A nanobody against dynein regulatory complex protein 8-like

We start with a nanobody of 126 residues, with all three of its binding loops set against a mostly helical surface of dynein regulatory complex protein 8-like from Cydia. The structures, and every effect I describe, come from computer prediction rather than measurement.

Here is the target, which may be one domain of the protein: MAKNEPKIQANNDMEKKIMEEFEVFDHSGKQVVDVREIGTILRSLGCCPTEAEVQEVILATENKEATGNIPLSNFLPYMCKVLMEHR

And here is the starting design: QVQLVESGGGSVQAGGSLRLSCAASGNTRRIFNMGWFRQAPGKEREGVAALSVYNGKTYYADSVKGRFTVSLDNAKNTVYLQMNSLKPEDTALYYCAAGVRVDVDDYLSVSEYDYWGQGTQVTVSA

Modelled complex:
């Protein structure tokens, strides 16, 4: 279920890009997306994920209740780490 | 899958120091958190020290603060536990653990970790 968390703000251009692409699929405005959109979000960021890589993202970032939602608070640090490692 | 191998355990007199190492291999890109746990005979496994691979923030049990330091060498996928001013009550089997989730409620909780090493024994004599 959605958490009552402070709204995330970007600190650099990479975070801003991640948040912009995520926001396209944040239909509730609560900084949460459906797990089914993650592949599309990753591709919009310039990634070419395999299905296994998409599942790794979901496993790392889906809310702990496993209700099919990914909060930005999980997605942003994950993607920052992934993109920094791929320089 | 991720494999963890601990090393550096041994016997030392009280007041001494030891440095534990935990080498991670396999799909280490999945690792978002690493931690050290310990289990003494007749006791439950307890968290000792942990860190977030993402931001480097560290967490310590109250019983080891100021004596133990956890650190990470990203290039070697290896986490260390520097144990100083060791006491007999630090005697335990020490385990390395790795977690894949970004959101962690308690970095020192066993339930936050997905992969475990086989452990390395630390014995501190009076």
């Amino acid at each position: 279920m959605a958490k009552n968390e402070p709204k995330i703000q970007a600190n650099n251009d990479m975070e801003k890009k991640i948040m912009e692409e995520f926001e396209v699929f944040d239909h509730s405005g609560k900084q949460v997306v459906d797990v089914r959109e993650i592949g599309t979000i990753l591709r919009s960021l310039g990634c070419c994920p395999t299905e296994a890589e998409v599942q790794e993202v979901i496993l790392a970032t889906e809310n702990k209740e496993a209700t099919g939602n990914i909060p930005l608070s999980n997605f942003l640090p994950y993607m920052c780490k992934v993109l920094m490692e791929h320089r | 899958q991720v494999q963890l191998v601990e090393s550096g355990g041994g016997s030392v007199q009280a007041g001494g120091s030891l440095r534990l190492s935990c080498a991670a291999s396999g799909n280490t890109r999945r690792i978002f958190n690493m931690g050290w746990f310990r289990q003494a005979p007749g006791k439950e496994r307890e968290g000792v020290a942990a860190l977030s691979v993402y931001n480097g923030k560290t967490y310590y049990a109250d019983s080891v603060k100021g004596r133990f330091t956890v650190s990470l060498d990203n290039a070697k996928n290896t986490v260390y536990l520097q144990m100083n001013s060791l006491k007999p009550e630090d005697t335990a089997l020490y385990y390395c653990a790795a977690g894949v989730r970004v959101d962690v409620d308690d970095y020192l909780s066993v339930s936050e970790y997905d992969y475990w090493g086989q452990g390395t024994q630390v014995t501190v004599s009076a």

Numbering runs sequentially along each chain and follows no antibody scheme. In the binder's CDR1, Asn27 and Arg29 make hydrogen bonds to the target, while Phe32 rests on target Pro77, Tyr78 and Lys81. Val53 and Tyr54 of CDR2 lean on the same patch. In CDR3, Arg101 and Val102 bond to the target's backbone, and Asp103, Asp105 and Glu112 gather around its loop residue Lys64. Each mutant is compared with the best design so far, which I call the parent sequence.

The phenylalanine 32 to leucine mutant is predicted to bind the target less tightly than the parent sequence. Leucine still lies against target Tyr78 and Lys81, but both it and binder Val102 lose touch with Pro77. A new salt bridge from binder Arg29 to target Glu56 apparently does not make up the difference.

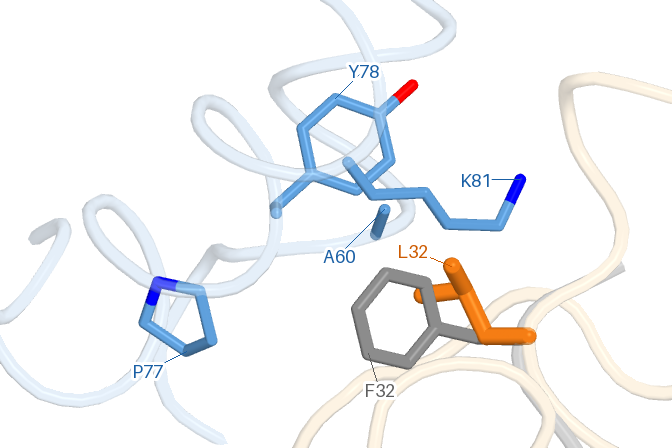
Phenylalanine 32 (gray, the old side chain) to leucine (orange, the new one), with target Pro77, Tyr78 and Lys81 in blue. The close-ups each come from a single predicted structure, whose polar contacts are dashed; the text follows the consensus of the predictions, so the two can differ.

Following the mutation of valine 102 to isoleucine, the complex shows greatly impaired predicted binding. Valine pairs its backbone with that of target Ala60 and nestles against Asn74, Pro77 and Tyr78. With just one more carbon, the nanobody cannot be placed reliably, which suggests a tight space.

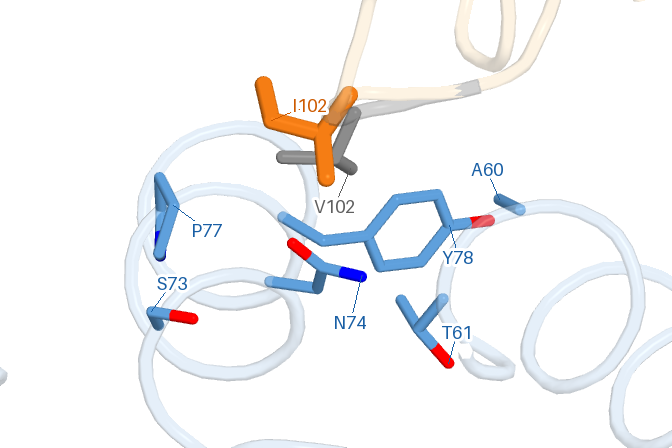
Valine 102 to isoleucine, with target Ala60, Asn74, Pro77 and Tyr78.

According to the structural model, arginine 101 to serine sharply decreases binding. Arginine hydrogen-bonds to the backbone of target Leu59 and Glu62 and lies along Lys64. Serine is probably too short to do this, though there is no trustworthy structure to check.

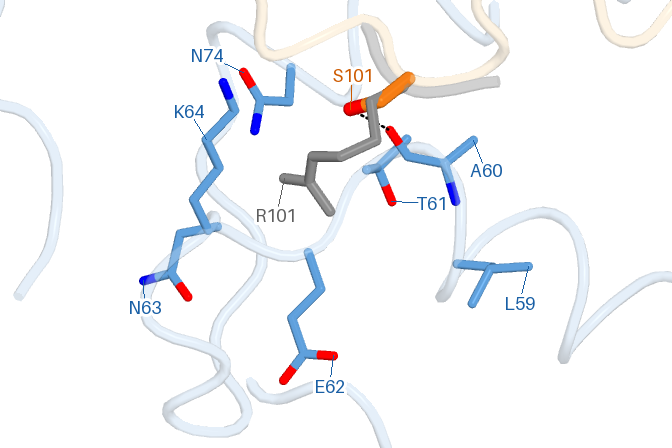
Arginine 101 to serine, with target Leu59, Glu62 and Lys64.

Consider valine 53 to lysine, which is expected to worsen binding severely. Valine touches target Lys81, so the mutation may bring like charges together. That remains an inference, because the mutant's position on the target is uncertain.

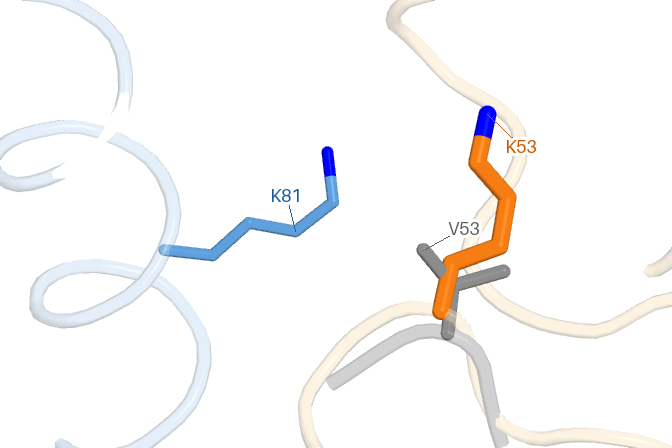
Valine 53 to lysine, with target Lys81.

Now we look at aspartate 103 to alanine, and the prediction is enhanced binding. Aspartate hydrogen-bonds to target Lys64 and Asn74, whereas alanine only grazes them. Binder Asn27 and Arg101 lose their hydrogen bonds too, so the contacts do not explain the gain. Perhaps partly burying a carboxylate costs more than its bonds repay. This mutant becomes the parent sequence.

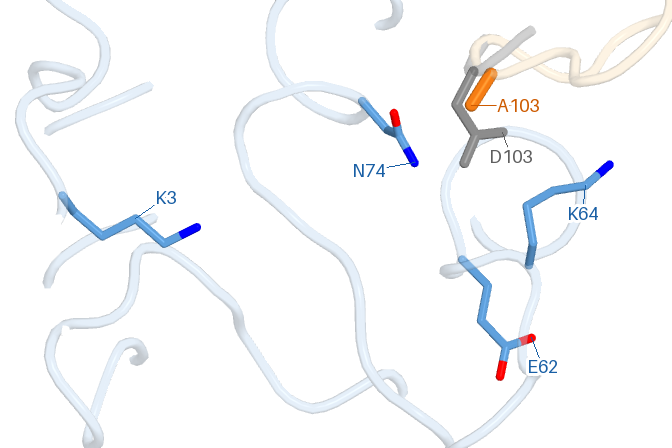
Aspartate 103 to alanine, with target Glu62, Lys64 and Asn74.

The valine 102 to histidine mutant is expected to bind far less tightly than this new parent. Valine fits against target Asn74, Pro77 and Tyr78, but with histidine no dependable arrangement appears, plausibly because the polar ring is too bulky.

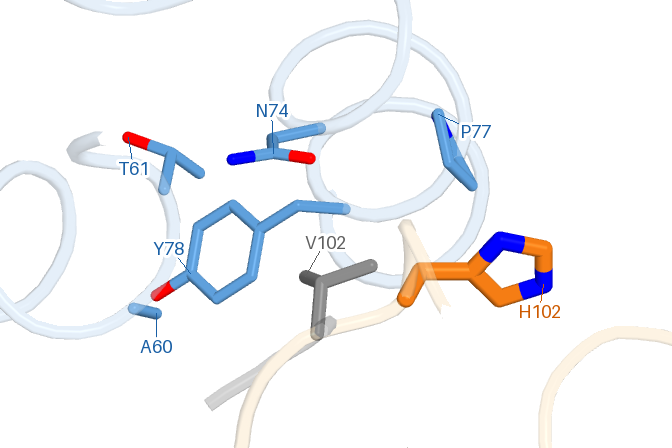
Valine 102 to histidine, with target Ala60, Asn74, Pro77 and Tyr78.

Following arginine 29 to isoleucine, the modelled complex shows severely impaired binding. The backbone hydrogen bond to target Lys81 survives, and isoleucine settles against Val82 and Glu85, but arginine's bond and packing with His86 disappear. A branched hydrocarbon seems a poor match for this largely polar surface.

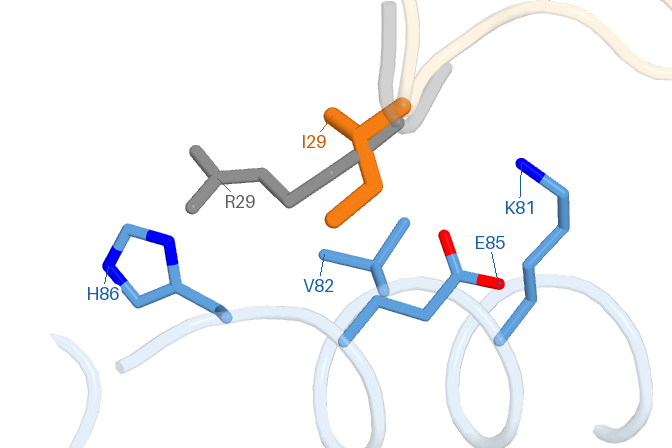
Arginine 29 to isoleucine, with target Lys81, Val82, Glu85 and His86.

According to the model, tyrosine 54 to leucine increases binding. Tyrosine rests on target Pro77, while leucine only brushes Pro77 and Lys81. Elsewhere, binder Asp105 regains its salt bridge with target Lys64, so the smaller side chain may help indirectly, by letting CDR3 settle. We carry Leu54 forward alongside Ala103.

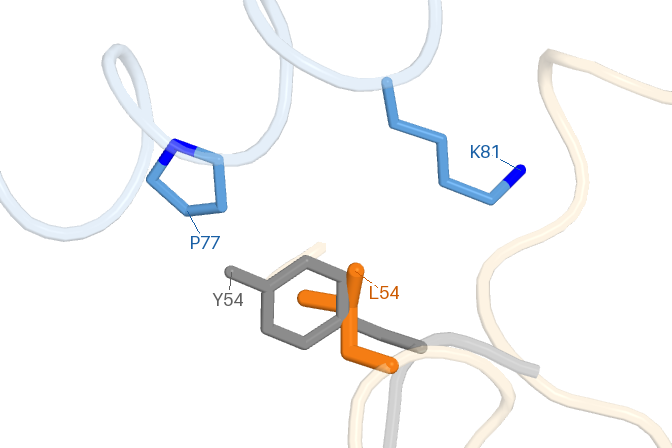
Tyrosine 54 to leucine, with target Pro77 and Lys81.

Consider phenylalanine 32 to valine together with alanine 103 to glutamine, a pair predicted to improve binding. Position 32 keeps target Tyr78 but gives up Lys81 and Val82, and binder Val100 leaves target Leu59. Where alanine hardly reaches, glutamine lies along target Lys64 and hydrogen-bonds with both Lys64 and Glu65. A neutral amide may suit this loop of mixed charge, but neither mutation is tested alone, so neither can take the credit. Both enter the parent sequence.

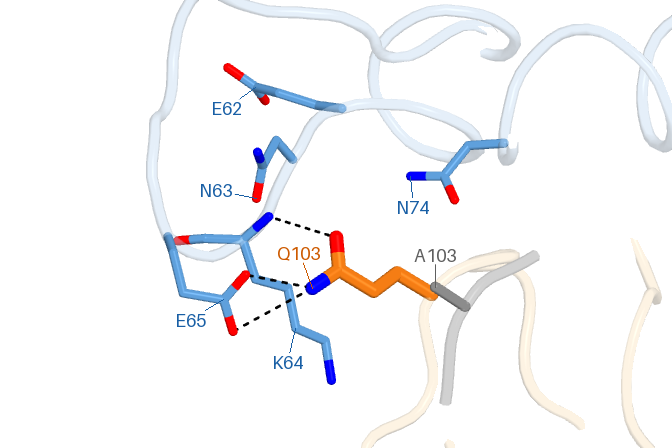
Alanine 103 to glutamine, with target Lys64, Glu65 and Asn74.

We turn to arginine 101 to tyrosine, where the prediction is much reduced binding. Either side chain rests on target Leu59, and binder Val102 even adds packing against target Ala60, so the contacts leave the loss unexplained. Arginine's charge or flexibility may matter, since neither serine nor tyrosine can stand in for it.

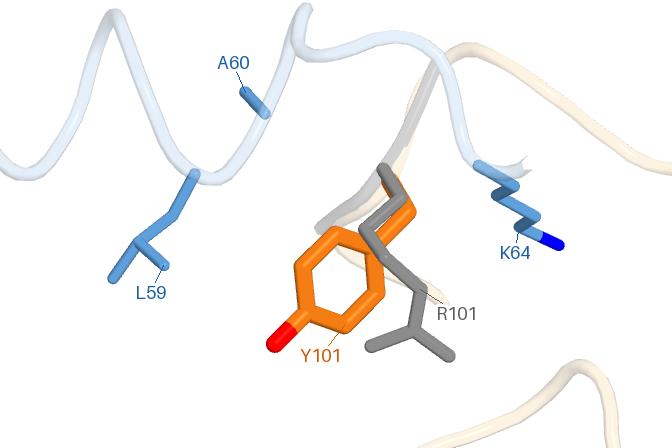
Arginine 101 to tyrosine, with target Leu59, Ala60 and Lys64.

The arginine 29 to lysine mutant is predicted to bind about as well as the parent sequence. In this parent, arginine forms salt bridges with target Glu53 and Glu56. Lysine keeps only the backbone bond to Lys81, which suggests that a positive charge near those acids is enough without the particular bridges. Arginine stays.

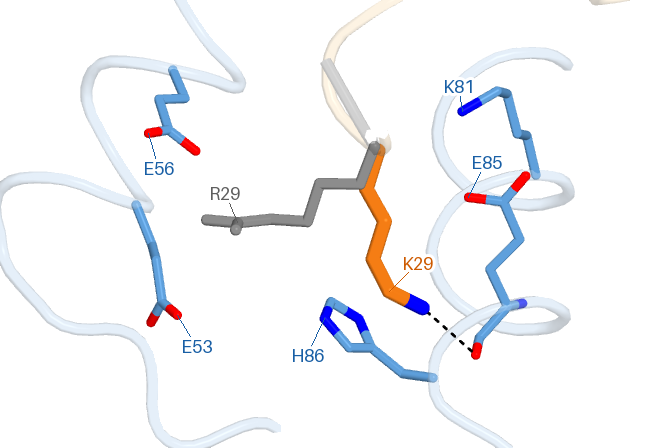
Arginine 29 to lysine, with target Glu53, Glu56 and Lys81.

Following valine 102 to threonine, the modelled complex shows badly impaired binding. Valine here sits against target Asn74 and Tyr78, and the mutant has no convincing placement. Threonine has nearly the same shape, with a hydroxyl in place of a methyl, so the site appears to need a nonpolar side chain as well as a small one.

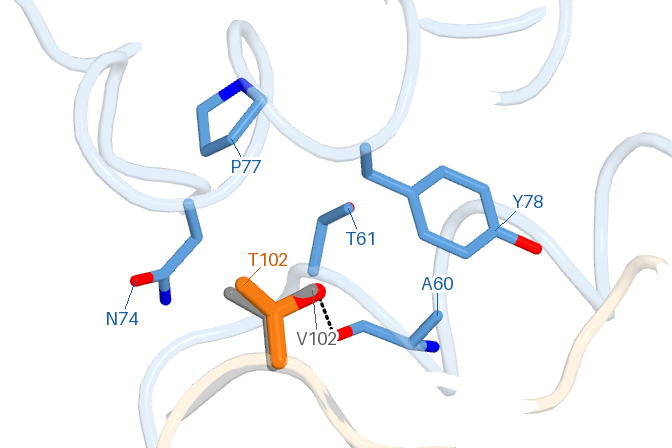
Valine 102 to threonine, with target Ala60, Asn74 and Tyr78.

In the structural model, arginine 29 to glutamate decreases binding. The backbone bond to target Lys81 persists, and binder Val53 picks up contact with that lysine, but the salt bridges to Glu53 and Glu56 are gone. Since lysine at position 29 loses them without harm, the likelier cause is a negative charge facing the target's acids.

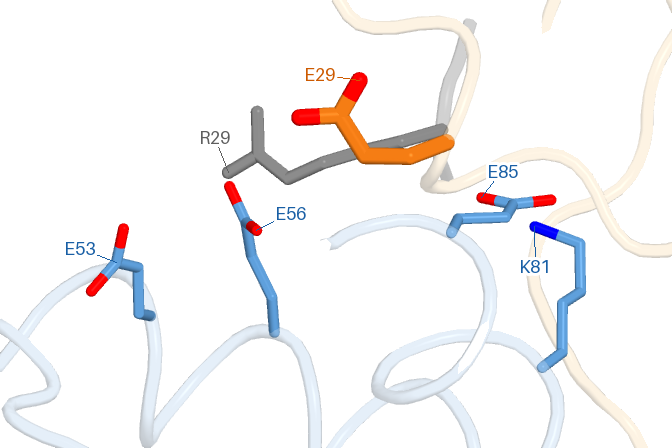
Arginine 29 to glutamate, with target Glu53, Glu56, Lys81 and Glu85.

Take valine 102 to tyrosine, which is expected to worsen binding greatly. No reliable complex emerges. A large aromatic ring presumably cannot fit beside target Asn74 and Tyr78 while preserving the backbone bond to Ala60.

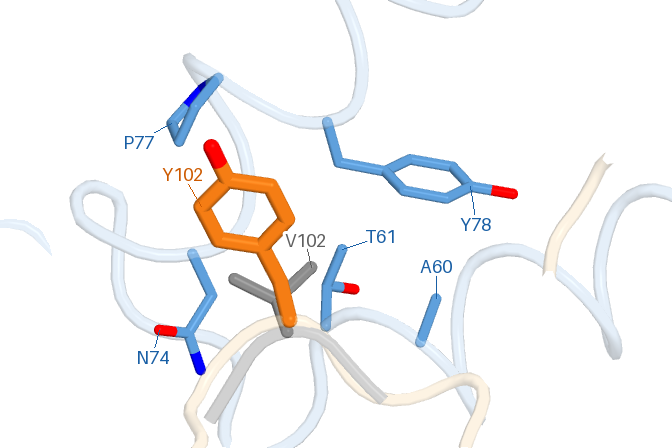
Valine 102 to tyrosine, with target Ala60, Asn74 and Tyr78.

Next we look at glutamine 103 to leucine, and the predicted call is a steep reduction in binding. Leucine's side chain cannot make glutamine's hydrogen bonds to target Lys64 and Glu65, and it finds no lasting contact. The nanobody shifts, and its Asp105 loses the salt bridge to Lys64. This loop seems to tolerate a larger side chain better when it is a neutral, polar one.

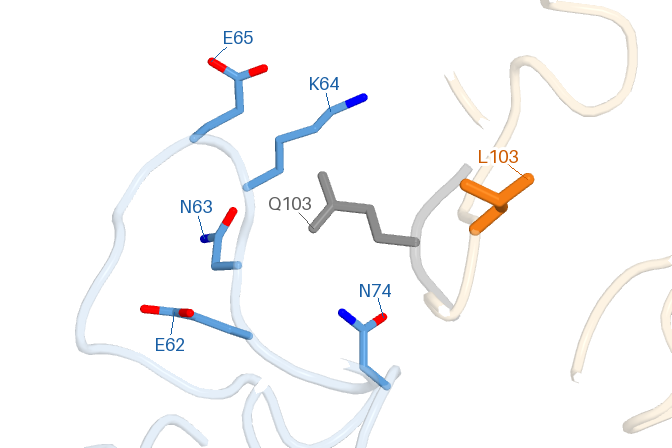
Glutamine 103 to leucine, with target Lys64, Glu65 and Asn74.

The arginine 30 to proline mutant is expected to bind roughly as well as the parent sequence. Arginine leans on target Glu56, whereas proline only skims Glu56 and Tyr78. Binder Val53 and Val100 gain contact with target Lys81 and Leu59 respectively, which may compensate. The parent sequence is unchanged.

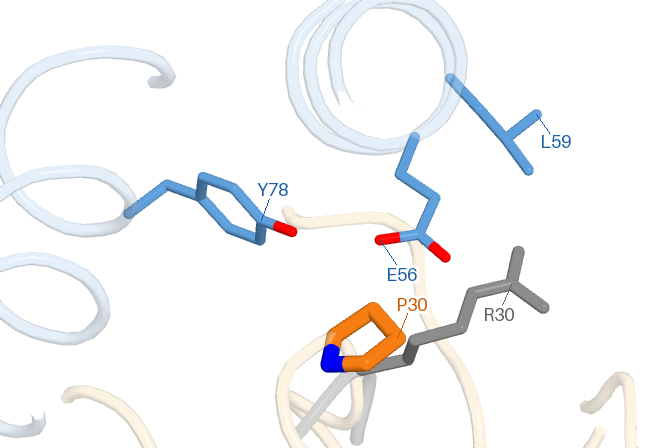
Arginine 30 to proline, with target Glu56, Leu59 and Tyr78.

The best design overall therefore carries phenylalanine 32 to valine, tyrosine 54 to leucine and aspartate 103 to glutamine. It is predicted to bind far better than the starting design, and its interface is modelled with confidence.

Here is its sequence: QVQLVESGGGSVQAGGSLRLSCAASGNTRRIVNMGWFRQAPGKEREGVAALSVLNGKTYYADSVKGRFTVSLDNAKNTVYLQMNSLKPEDTALYYCAAGVRVQVDDYLSVSEYDYWGQGTQVTVSA

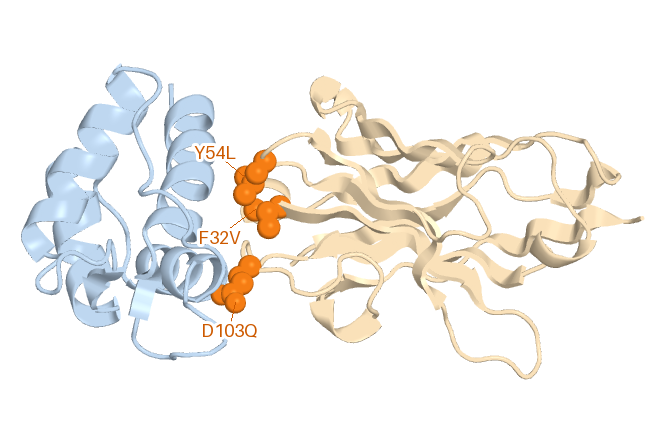
The whole final complex, with the target in pale blue, the binder in pale orange and the side chains that differ from the start as orange spheres.

So what does this target want from a binder? The predictions favor an interface carried by CDR3. Val102 bonds to the backbone of target Ala60 and fits a small nonpolar side chain against Asn74 and Tyr78. Beside it, Arg101 lies on target Leu59, and Gln103 offers a neutral amide to target Lys64 and Glu65, while the binder's Asp105 and Glu112 pair with that lysine. In CDR1, the predictions favor arginine or lysine at position 29, near the target's acids, whereas position 30 tolerates proline. Modest nonpolar residues at binder positions 32 and 54 serve against target Tyr78 and Lys81, although Val32 is supported only in company with Gln103, and leucine at 32 fares worse than phenylalanine.

The predictions argue against a larger or more polar residue at binder position 102, against giving up Arg101, and against leucine at 103, lysine at 53, or isoleucine or glutamate at 29.